# An antibody Fv against a Yanofskybacteria thioesterase domain-containing protein

The starting design was an antibody Fv modelled across a set of strands and neighbouring loops and helices on a thioesterase domain-containing protein from Candidatus Yanofskybacteria.

Target: MNERIDQLRQRFDTEPLVIFMDIKLEKIGKGYAVLTALIRPEFLIAGKRIVQGGVIDVIADFAGVYAAMSTIPVSEEEFHTPAQTLTTHFLRPISGDEHLIRAVALVSDETRGHVIVNVDTYTAAEFAPHVNSNKKASTRICFSKPRKR

Starting design: VH: DVQLQESGPSLVKPSQTLSLTCSVTGDSIEWLAWSWIRKFPGNRLEYMGYVADEDYAVYNPSLKSRISITRDTSKNQYYLDLNSVTTEDTATYYCANRHLVYWGQGTLVTVSA VL: DIVLTQSPATLSVTPGNSVSLSCRASQSIGSNLHWYQQKSHESPRLLIKYVTSLLSGIPSRFSGSGSGTDFTLSINSVETEDFGMYFCQQRKSKIPTFGGGTKLEIK

This is the structural model for those sequences.
């Protein structure tokens, strides 16, 4: 399991979209990942100081896929496909005056064919994975499990 | 609001280990990565590294054989150990978050016989 | 390693005048260039992220420009509280690096 986590940490820094958006992996372990990104002008809705929902979804997708991949033993093949579904509820706007976007991904359920990940999005000033009142967005992602060959 | 505070000795002798503590309030250190930075006389800033987990840290290659950054989540603190110091390690040491937005006030450490 | 070269090393200015501080990168860093202010006996304070984005609470007299390898911090009508050190920083590489700083001092 530590070997899988080390592989994922190394892989994260090679992801082209992660590099482009300057997203950081703060923490990863079995069934969880925490990602952050500094808010930058390219993240904002044109003419408004509010973060685009699509930016939140991209960060949540990376957090979710890394949380899901962390549950795969080293002896098994990694995911190589995108999420099957991604559903986000945008609960509160993220102001461009805030500093960071923080995505906290936790695997919530696992079936024979799927891994379900919940990703909650916060700003840097608030971190409470179980407290809904401070949440900016809530994302649920379904991933297909790798098949044996 | 996140606040960081450095603590430790202000004077260390050459060849000893420089050991500093960063105390964090306003956020838990458990789920985030935390950095050390130093500023030398003459105003040169150097990013030293960060700690993300009890067994995972990333270090500036210039310090790799001498540096250790660790944490204790029960105390909400993280630590810098710099081994085999010389007078060239005299600097103001800062703790900060991974994105370098929140900084401690800094602590001057002098390495002198 | 990405080296950032700041110039000039020292700027002497009378309050009310405008100044520009230069930062040059040894290779392209896109827009991954950030500016810090450090006053005497204080920690570094992030002023501008990603070349142009002012942090909350930073006066509008501060602005940033540039891309690739050449970057500028501008202060329109310098005030007495603006004196101190200014550092540029890049985060394109895994280990961030800082410029050598520009000292802004009263003339």
């Amino acid at each position: 399991m530590n070997e899988r986590i080390d592989q994922l940490r190394q892989r994260f820094d090679t992801e082209p979209l992660v590099i482009f958006m300057d997203i950081k992996l703060e923490k990863i372990g079995k069934g969880y990942a925490v990602l952050t990104a500094l808010i930058r002008p390219e993240f904002l809705i044109a003419g408004k100081r509010i973060v685009q929902g699509g930016v939140i979804d991209v960060i949540a997708d990376f957090a979710g896929v890394y949380a899901a991949m962390s549950t795969i033993p080293v002896s098994e093949e990694e995911f190589h496909t995108p999420a099957q579904t991604l559903t986000t509820h945008f609960l509160r706007p993220i102001s461009g005056d805030e500093h960071l976007i923080r995505a906290v991904a936790l695997v919530s359920d696992e079936t024979r064919g799927h891994v379900i990940v919940n990703v909650d999005t916060y700003t840097a000033a608030e971190f409470a994975p179980h407290v809904n009142s401070n949440k900016k967005a809530s994302t649920r992602i379904c991933f297909s499990k790798p098949r044996k060959r | 609001d996140v606040q960081l505070q450095e603590s430790g000795p202000s004077l260390v002798k050459p060849s000893q280990t420089l050991s500093l503590t960063c105390s964090v309030t306003g956020d838990s250190i458990e789920w985030l990565a935390w950095s050390w930075i130093r500023k030398f006389p003459g105003n040169r800033l150097e990013y030293m590294g960060y700690v993300a987990d009890e067994d995972y840290a990333v270090y500036n290659p210039s310090l790799k054989s001498r540096i250790s950054i660790t944490r204790d989540t029960s105390k909400n603190q993280y630590y810098l150990d710099l081994n085999s110091v010389t007078t060239e390690d005299t600097a103001t040491y800062y703790c900060a978050n991974r994105h370098l937005v929140y900084w401690g006030q800094g602590t001057l450490v002098t390495v002198s016989a | 390693d990405i080296v950032l070269t700041q110039s000039p090393a020292t700027l002497s200015v009378t309050p009310g005048n405008s100044v520009s501080l230069s930062c040059r990168a040894s290779q392209s860093i896109g827009s991954n260039l950030h500016w810090y202010q450090q006053k005497s006996h204080e920690s570094p304070r992030l002023l501008i992220k990603y070349v142009t984005s002012l942090l909350s609470g930073i006066p509008s007299r501060f602005s940033g420009s540039g891309s690739g390898t050449d970057f500028t911090l501008s202060i329109n009508s310098v005030e007495t509280e603006d004196f101190g050190m200014y550092f540029c920083q890049q985060r394109k590489s895994k280990i961030p690096t800082f410029g050598g700083g520009t000292k802004l001092e009263i003339k």

All structures and outcomes came from computation, not from experiment. Binder residues carry H: (heavy chain) or L: (light chain), and target residues have no prefix. Numbering is sequential along each chain and follows no antibody scheme.

In CDR-H3, H:H99 lay against the strand residues K24, T36, A37, L38 and L100, while H:R98 hydrogen-bonded to the L25 backbone. CDR-H1 covered E26 and K27, and the light chain met D22 and the stretch from L38 to P41. Salt bridges joined H:D27 to R102, H:D53 to R9 and K27, and L:K94 to D13.

## 1. H:A33S + H:H99W

H:A33 in CDR-H1 bonded to E26 through its backbone, and H:H99 hydrogen-bonded to T36 within its strand patch. The pair was predicted to strengthen the interaction, and this variant became the current lead.

Serine added a side-chain hydrogen bond to E26. Tryptophan kept the histidine's contacts and also reached D22, its larger ring probably covering more surface while still offering a donor. Either mutation could have contributed.

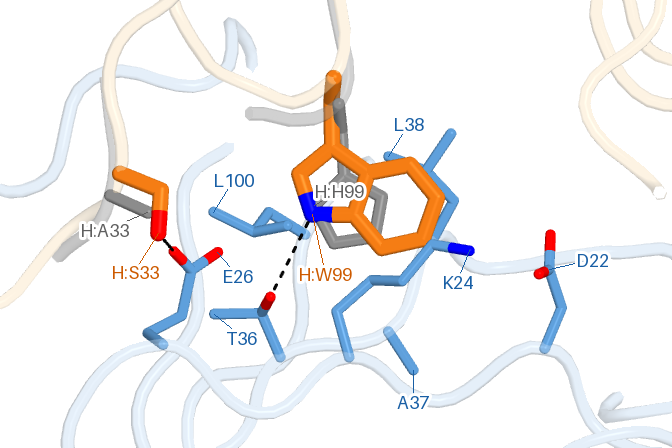
H:H99W and H:A33S beside D22, K24, E26, T36, L38 and L100, with old side chains gray, new ones orange and target residues blue. These views use one predicted model apiece and draw its polar contacts as dashes; the text follows the consensus of the predictions, so the two can differ.

## 2. H:G26S + H:Y56I

H:G26 in CDR-H1 grazed the target's H130, and H:Y56 in CDR-H2 rested against R9. Applied to the current lead, these mutations were predicted to be detrimental to binding.

Serine found no lasting partner, and isoleucine still touched R9. An aromatic face may suit arginine's cationic group better than an aliphatic chain, although losing glycine's flexibility could also have mattered.

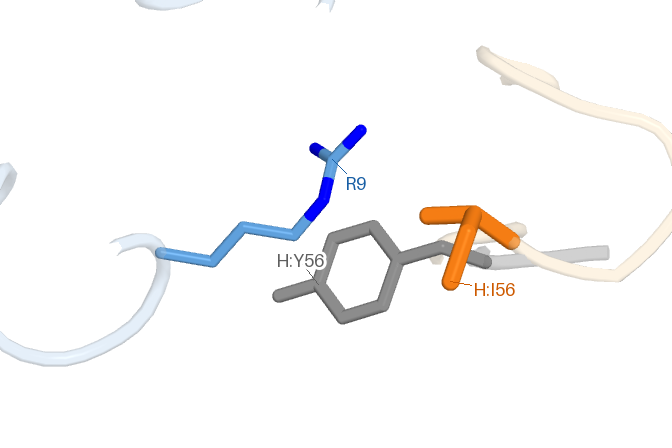
H:Y56I beside the target's R9.

## 3. L:N32H + L:L54H

L:N32 in CDR-L1 hydrogen-bonded to D22, while L:L54 in CDR-L2 only brushed the target's H99. With both histidines, the complex was expected to form about as readily, and the current lead stood.

L:H32 lay against D22 and bonded to the I19 backbone, L:H54 remained marginal, and framework L:K49 gained contact with L38. The new hydrogen bond may simply have offset the lost one.

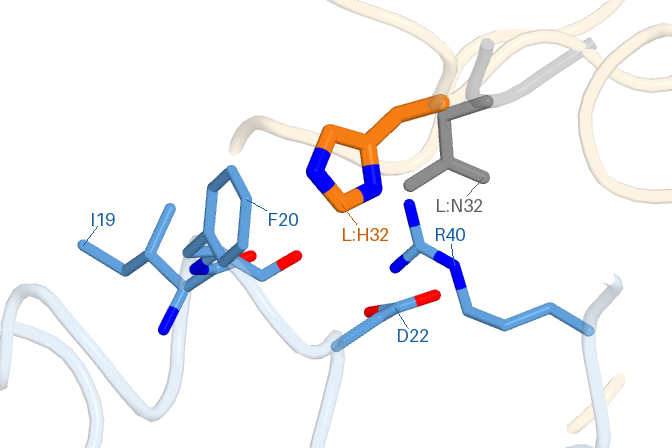
L:N32H with I19, F20, D22 and R40.

## 4. H:S33A + L:N32L

This variant removed the side chains that hydrogen-bonded to E26 and D22, respectively. The computed binding outlook was roughly neutral, and neither mutation was kept.

Alanine retained the backbone bond to E26, and leucine leaned on D22. L:K49 reached L38, while the salt bridges to R9 and D13 disappeared. Tolerance of the reversion hinted that tryptophan had mattered more in variant 1, though leucine could have masked a loss.

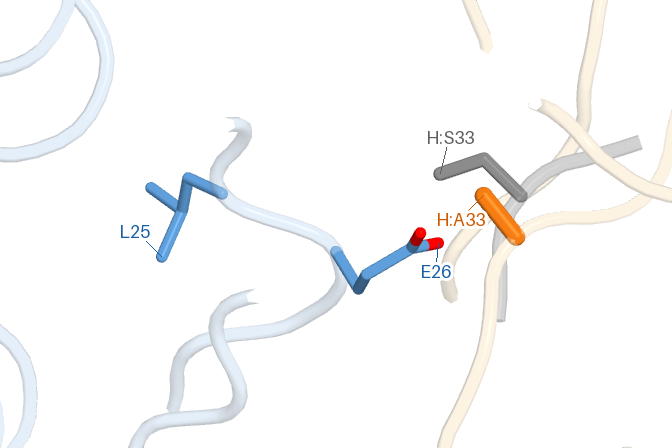
H:S33A next to L25 and E26.

## 5. H:S33I + L:Y50W

H:S33 bonded to E26, while L:Y50 in CDR-L2 hydrogen-bonded to D22 and nestled against D22, L38 and R40. The mutations left the Fv a far weaker predicted binder.

Isoleucine kept the backbone bond but set hydrocarbon against E26. Tryptophan extended to P41 and bonded to the L38 backbone, yet D22 lost its hydrogen bonds from both this position and L:N32. H:R98 also came close to the like-charged K24. Covering carboxylates while removing their donors was a plausible cost.

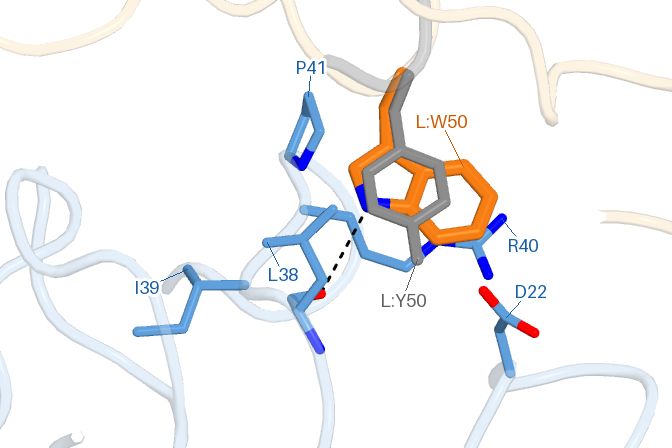
L:Y50W among D22, L38, I39, R40 and P41.

## 6. H:Y56D + H:W99E

H:Y56 touched R9, and H:W99 spanned the patch around T36. The central finding was that the pair greatly weakened the modelled interaction.

Aspartate formed a salt bridge with R9, but H:D53 lost its own. Glutamate retained only L100 from the tryptophan's contacts and sat near the acidic E26. Lost nonpolar cover and charge repulsion probably outweighed the hydrogen bonds gained elsewhere.

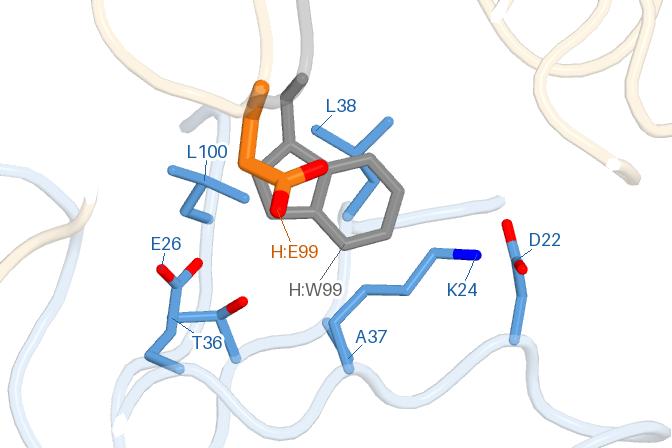
H:W99E with D22, K24, E26, T36, L38 and L100.

## 7. H:Y102L + L:Y50I

H:Y102 in CDR-H3 lay along E126, F127 and A128, bonding to the backbone there, and L:Y50 engaged D22, L38 and R40. Replacing both tyrosines was predicted to be highly detrimental to binding.

Leucine had no stable contact, and isoleucine reached only R40. These shorter aliphatic side chains offered neither a flat ring nor a hydroxyl, which likely explained the losses at both sites.

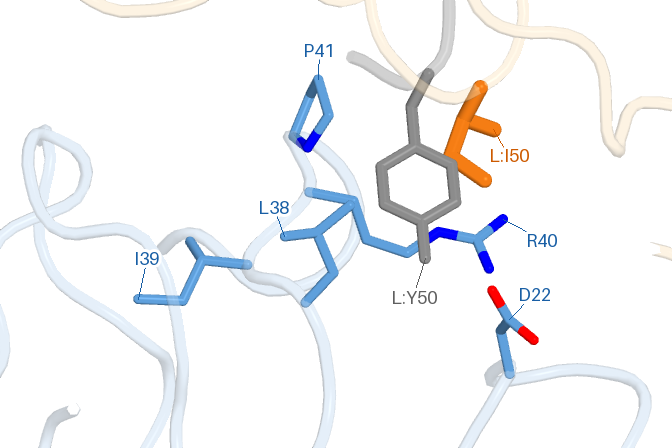
L:Y50I with D22, L38 and R40.

## 8. L:Y50L + L:S56V

L:Y50 held D22, L38 and R40, while L:S56, also in CDR-L2, hydrogen-bonded to the target's H99 and the D97 backbone. After these mutations, the complex was expected to form far less readily.

Leucine touched only R40, valine rested on D97, and the Fv shifted, with L:N32 losing its bond to D22. New contacts from H:W99 and L:K49 did not compensate, suggesting that the lost interactions had helped position the light chain.

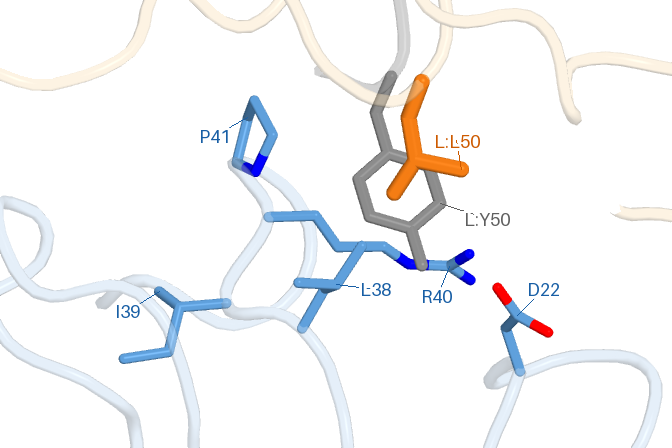
L:Y50L with D22 and the stretch from L38 to P41.

## 9. L:S53A + L:L55I

In CDR-L2, L:S53 touched P41, and L:L55 touched the target's H99 and F127. The pair made the Fv a stronger predicted binder, and the variant became the current lead.

Alanine stayed on P41, and isoleucine kept H99 but released F127. H:W31 now met F127, L:K49 met L38, and L:S56 settled against D97. A methyl group may suit proline's nonpolar ring better than a hydroxyl, but the gain could equally have come from the wider readjustment.

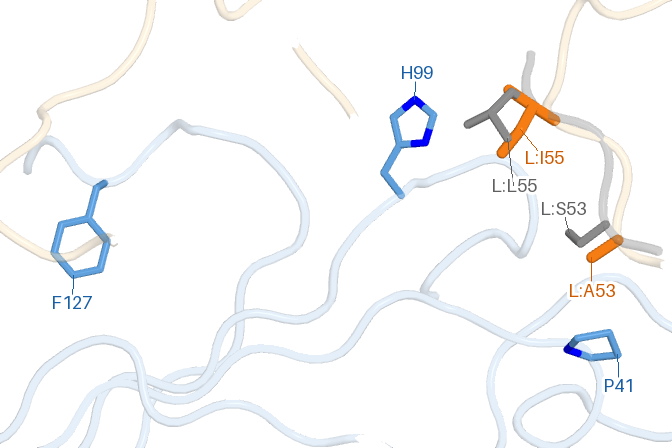
L:L55I and L:S53A with the target's P41, H99 and F127.

## 10. H:A52F + H:Y102L

H:A52 in CDR-H2 scarcely reached E26 and K27, and H:Y102 now rested on the target's H99. The predicted outlook for binding was negative.

Phenylalanine contacted R9, L25 and E26, and L:S31 bonded to E42, but leucine again found no partner. Salt bridges from H:D27 to R102 and H:R98 to E26 were lost, as was a bond from H:S33 to the E26 backbone. The added bulk may have displaced its neighbours, or the tyrosine may have been missed.

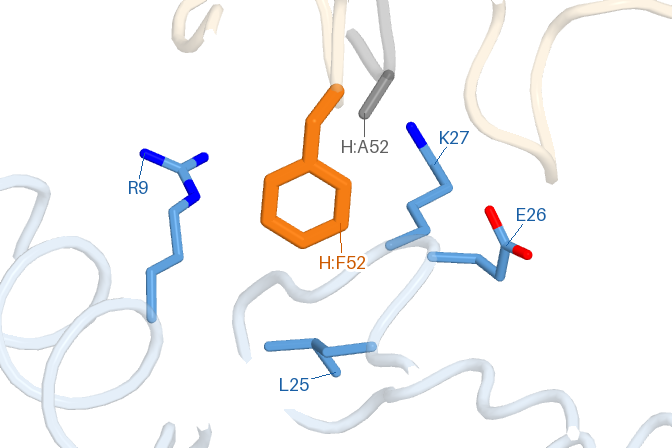
H:A52F beside R9, L25, E26 and K27.

## 11. H:W31F + H:L32S

In CDR-H1, H:W31 covered K27, Y32, V34 and F127, and H:L32 touched E26 and R102. The smaller residues left the Fv about as good a binder in the prediction and were not adopted.

Phenylalanine kept only F127, while serine hydrogen-bonded to R102. A new salt bridge from H:E30 to K27 and contact between H:V2 and A125 may have balanced the lost packing.

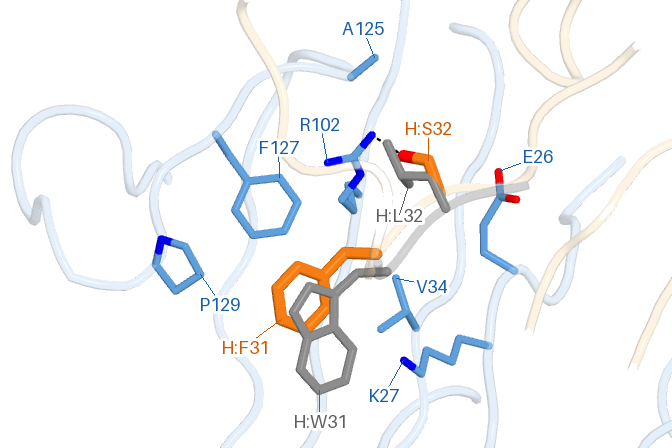
H:W31F and H:L32S with E26, K27, V34, R102 and F127.

## 12. H:W99K + L:T52I

H:W99 occupied the T36 patch, whereas L:T52 in CDR-L2 only skimmed P41. Together the mutations sharply weakened the predicted interaction.

The Fv could not be placed reliably, so no contacts could explain the result. Lysine would plausibly fit poorly beside K24 and the nonpolar L38 and L100, but its effect was not isolated.

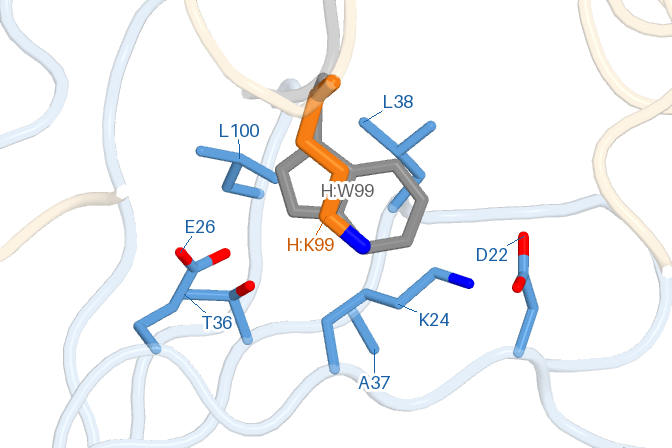
H:W99K with K24, E26, T36, L38 and L100.

## 13. H:W99I + L:Y50K

H:W99 and L:Y50 both lay against D22 and L38, hydrogen-bonding to T36 and D22, respectively. In this binder, their joint replacement was predicted to be severely detrimental.

Again no trustworthy arrangement emerged. The result suggested that hydrophobicity at one site and a charge complementary to D22 at the other could not stand in for the aromatic pair.

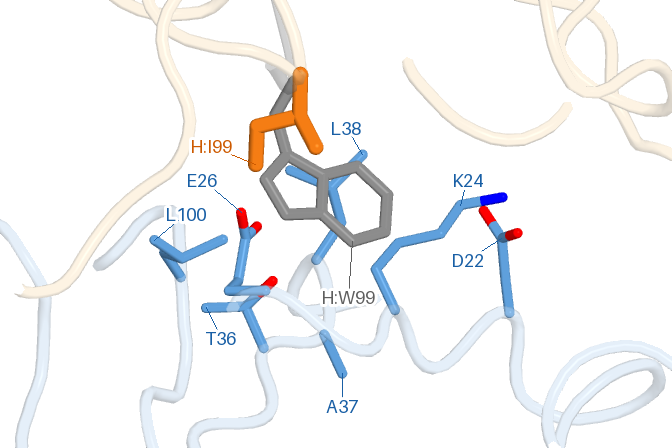
H:W99I with D22, K24, T36, A37, L38 and L100.

## 14. L:N32I + L:R91G

L:N32 hydrogen-bonded to D22, and L:R91 in CDR-L3 made only glancing contact with D22 and L38. With these mutations, the complex was expected to form more readily, and the variant became the current lead.

Isoleucine rested against D22, and glycine lay at the fringe of D22 and K24. H:L32 gained F127, and L:K49 bonded to the E98 backbone. Removing a bulky, poorly engaged arginine may have let the surfaces settle, though neither mutation was tested alone.

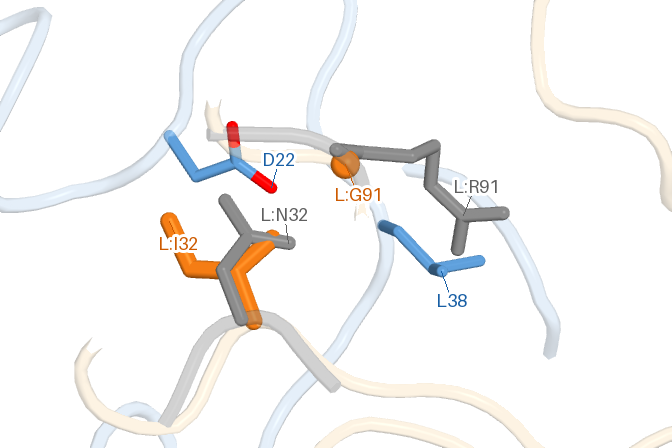
L:N32I and L:R91G near D22 and L38.

## 15. H:G26N + H:V101L

H:G26 grazed A125, and H:V101 in CDR-H3 touched the target's H99. The modelled binding outlook was about neutral, so the current lead was retained.

Asparagine made no persistent contact, and leucine moved to L38 and L100. L:Y50 gained I39 as L:S56 lost D97, apparently an even exchange of packing.

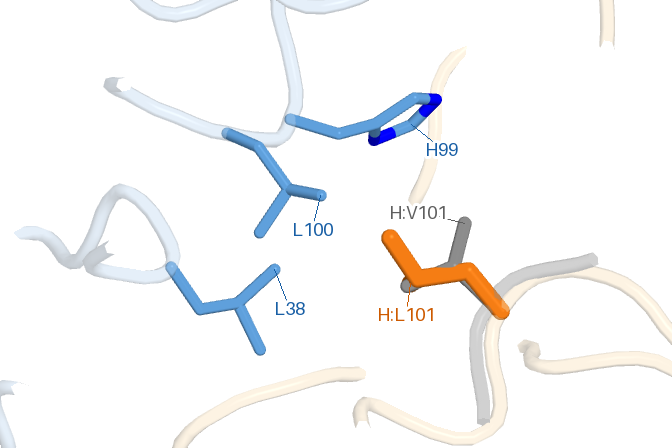
H:V101L with the target's L38, H99 and L100.

## 16. H:E30L + L:S56Y

H:E30 in CDR-H1 hardly met K27, and L:S56 rested against D97. The mutations left predicted binding essentially unchanged and were not carried forward.

Both replacements kept the same partners, while H:L32 lost F127. The larger tyrosine seemingly found nothing further to engage.

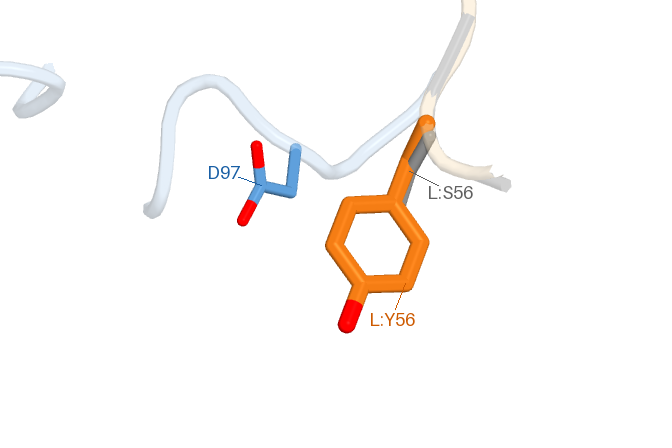
L:S56Y beside D97.

## 17. H:G26L + H:D27S

H:G26 lay just within reach of A125, while its CDR-H1 neighbour H:D27 touched A125 and formed a salt bridge with R102. The pair was predicted to leave the interaction much as it was, and the current lead stood.

Leucine brushed E126, F127, A128 and H130, and serine bonded to the A125 backbone. H:L32 traded F127 for A125. The salt bridge appeared replaceable, perhaps because the new hydrogen bond compensated.

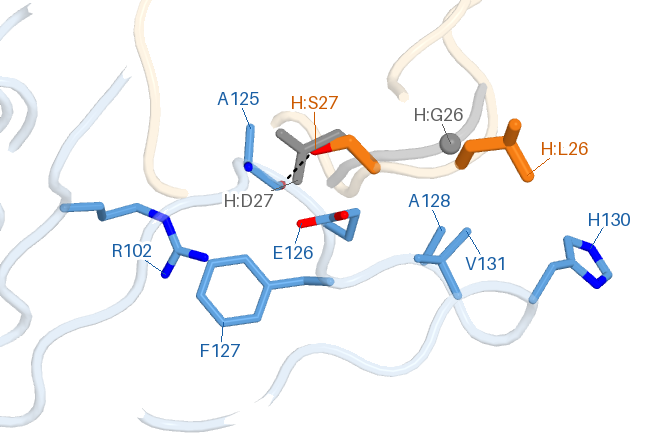
H:D27S and H:G26L with R102, A125, E126, F127, A128 and H130.

## The best design and what the target favored

Variant 14 was the best overall, carrying H:A33S + H:H99W + L:N32I + L:S53A + L:L55I + L:R91G. It was predicted to bind far better than the starting design, with a confidently modelled interface.

Final design: VH: DVQLQESGPSLVKPSQTLSLTCSVTGDSIEWLSWSWIRKFPGNRLEYMGYVADEDYAVYNPSLKSRISITRDTSKNQYYLDLNSVTTEDTATYYCANRWLVYWGQGTLVTVSA VL: DIVLTQSPATLSVTPGNSVSLSCRASQSIGSILHWYQQKSHESPRLLIKYVTALISGIPSRFSGSGSGTDFTLSINSVETEDFGMYFCQQGKSKIPTFGGGTKLEIK

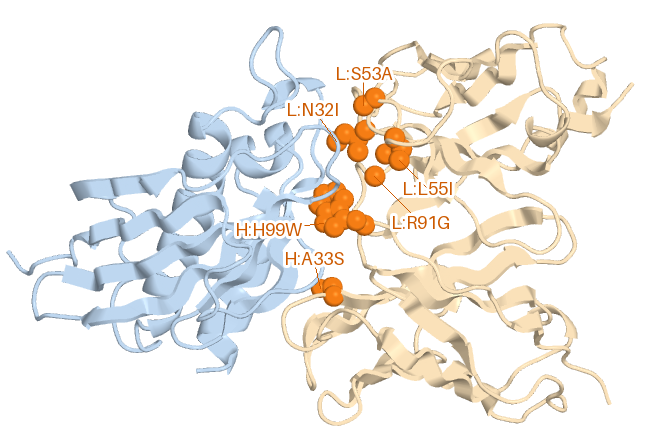
The whole final complex, with the target pale blue, the binder pale orange and side chains that differ from the start as orange spheres.

The predictions favored aromatic side chains with hydrogen-bond donors around L38. H:W99 covered the strand patch and bonded to T36, while L:Y50 lay against L38 and R40 and bonded to D22. Every variant replacing either fared far worse, although each carried two mutations.

Around these anchors, the favored design had a small residue at H:33 bonding to E26, nonpolar residues at L:53 and L:55 facing P41 and H99, and isoleucine at L:32 paired with glycine at L:91. H:R98 and L:K49 gripped the target's backbone, and H:Y56 rested on R9. L:32 and much of CDR-H1 tolerated varied chemistry.

The predictions argued against charged or aliphatic replacements at the anchors, and against even tryptophan at L:50. With less certainty, they also disfavored bulk at H:33 or H:52 and loss of the tyrosines at H:56 and H:102. New contacts alone did not assure better predicted binding, particularly when established hydrogen bonds were lost alongside them.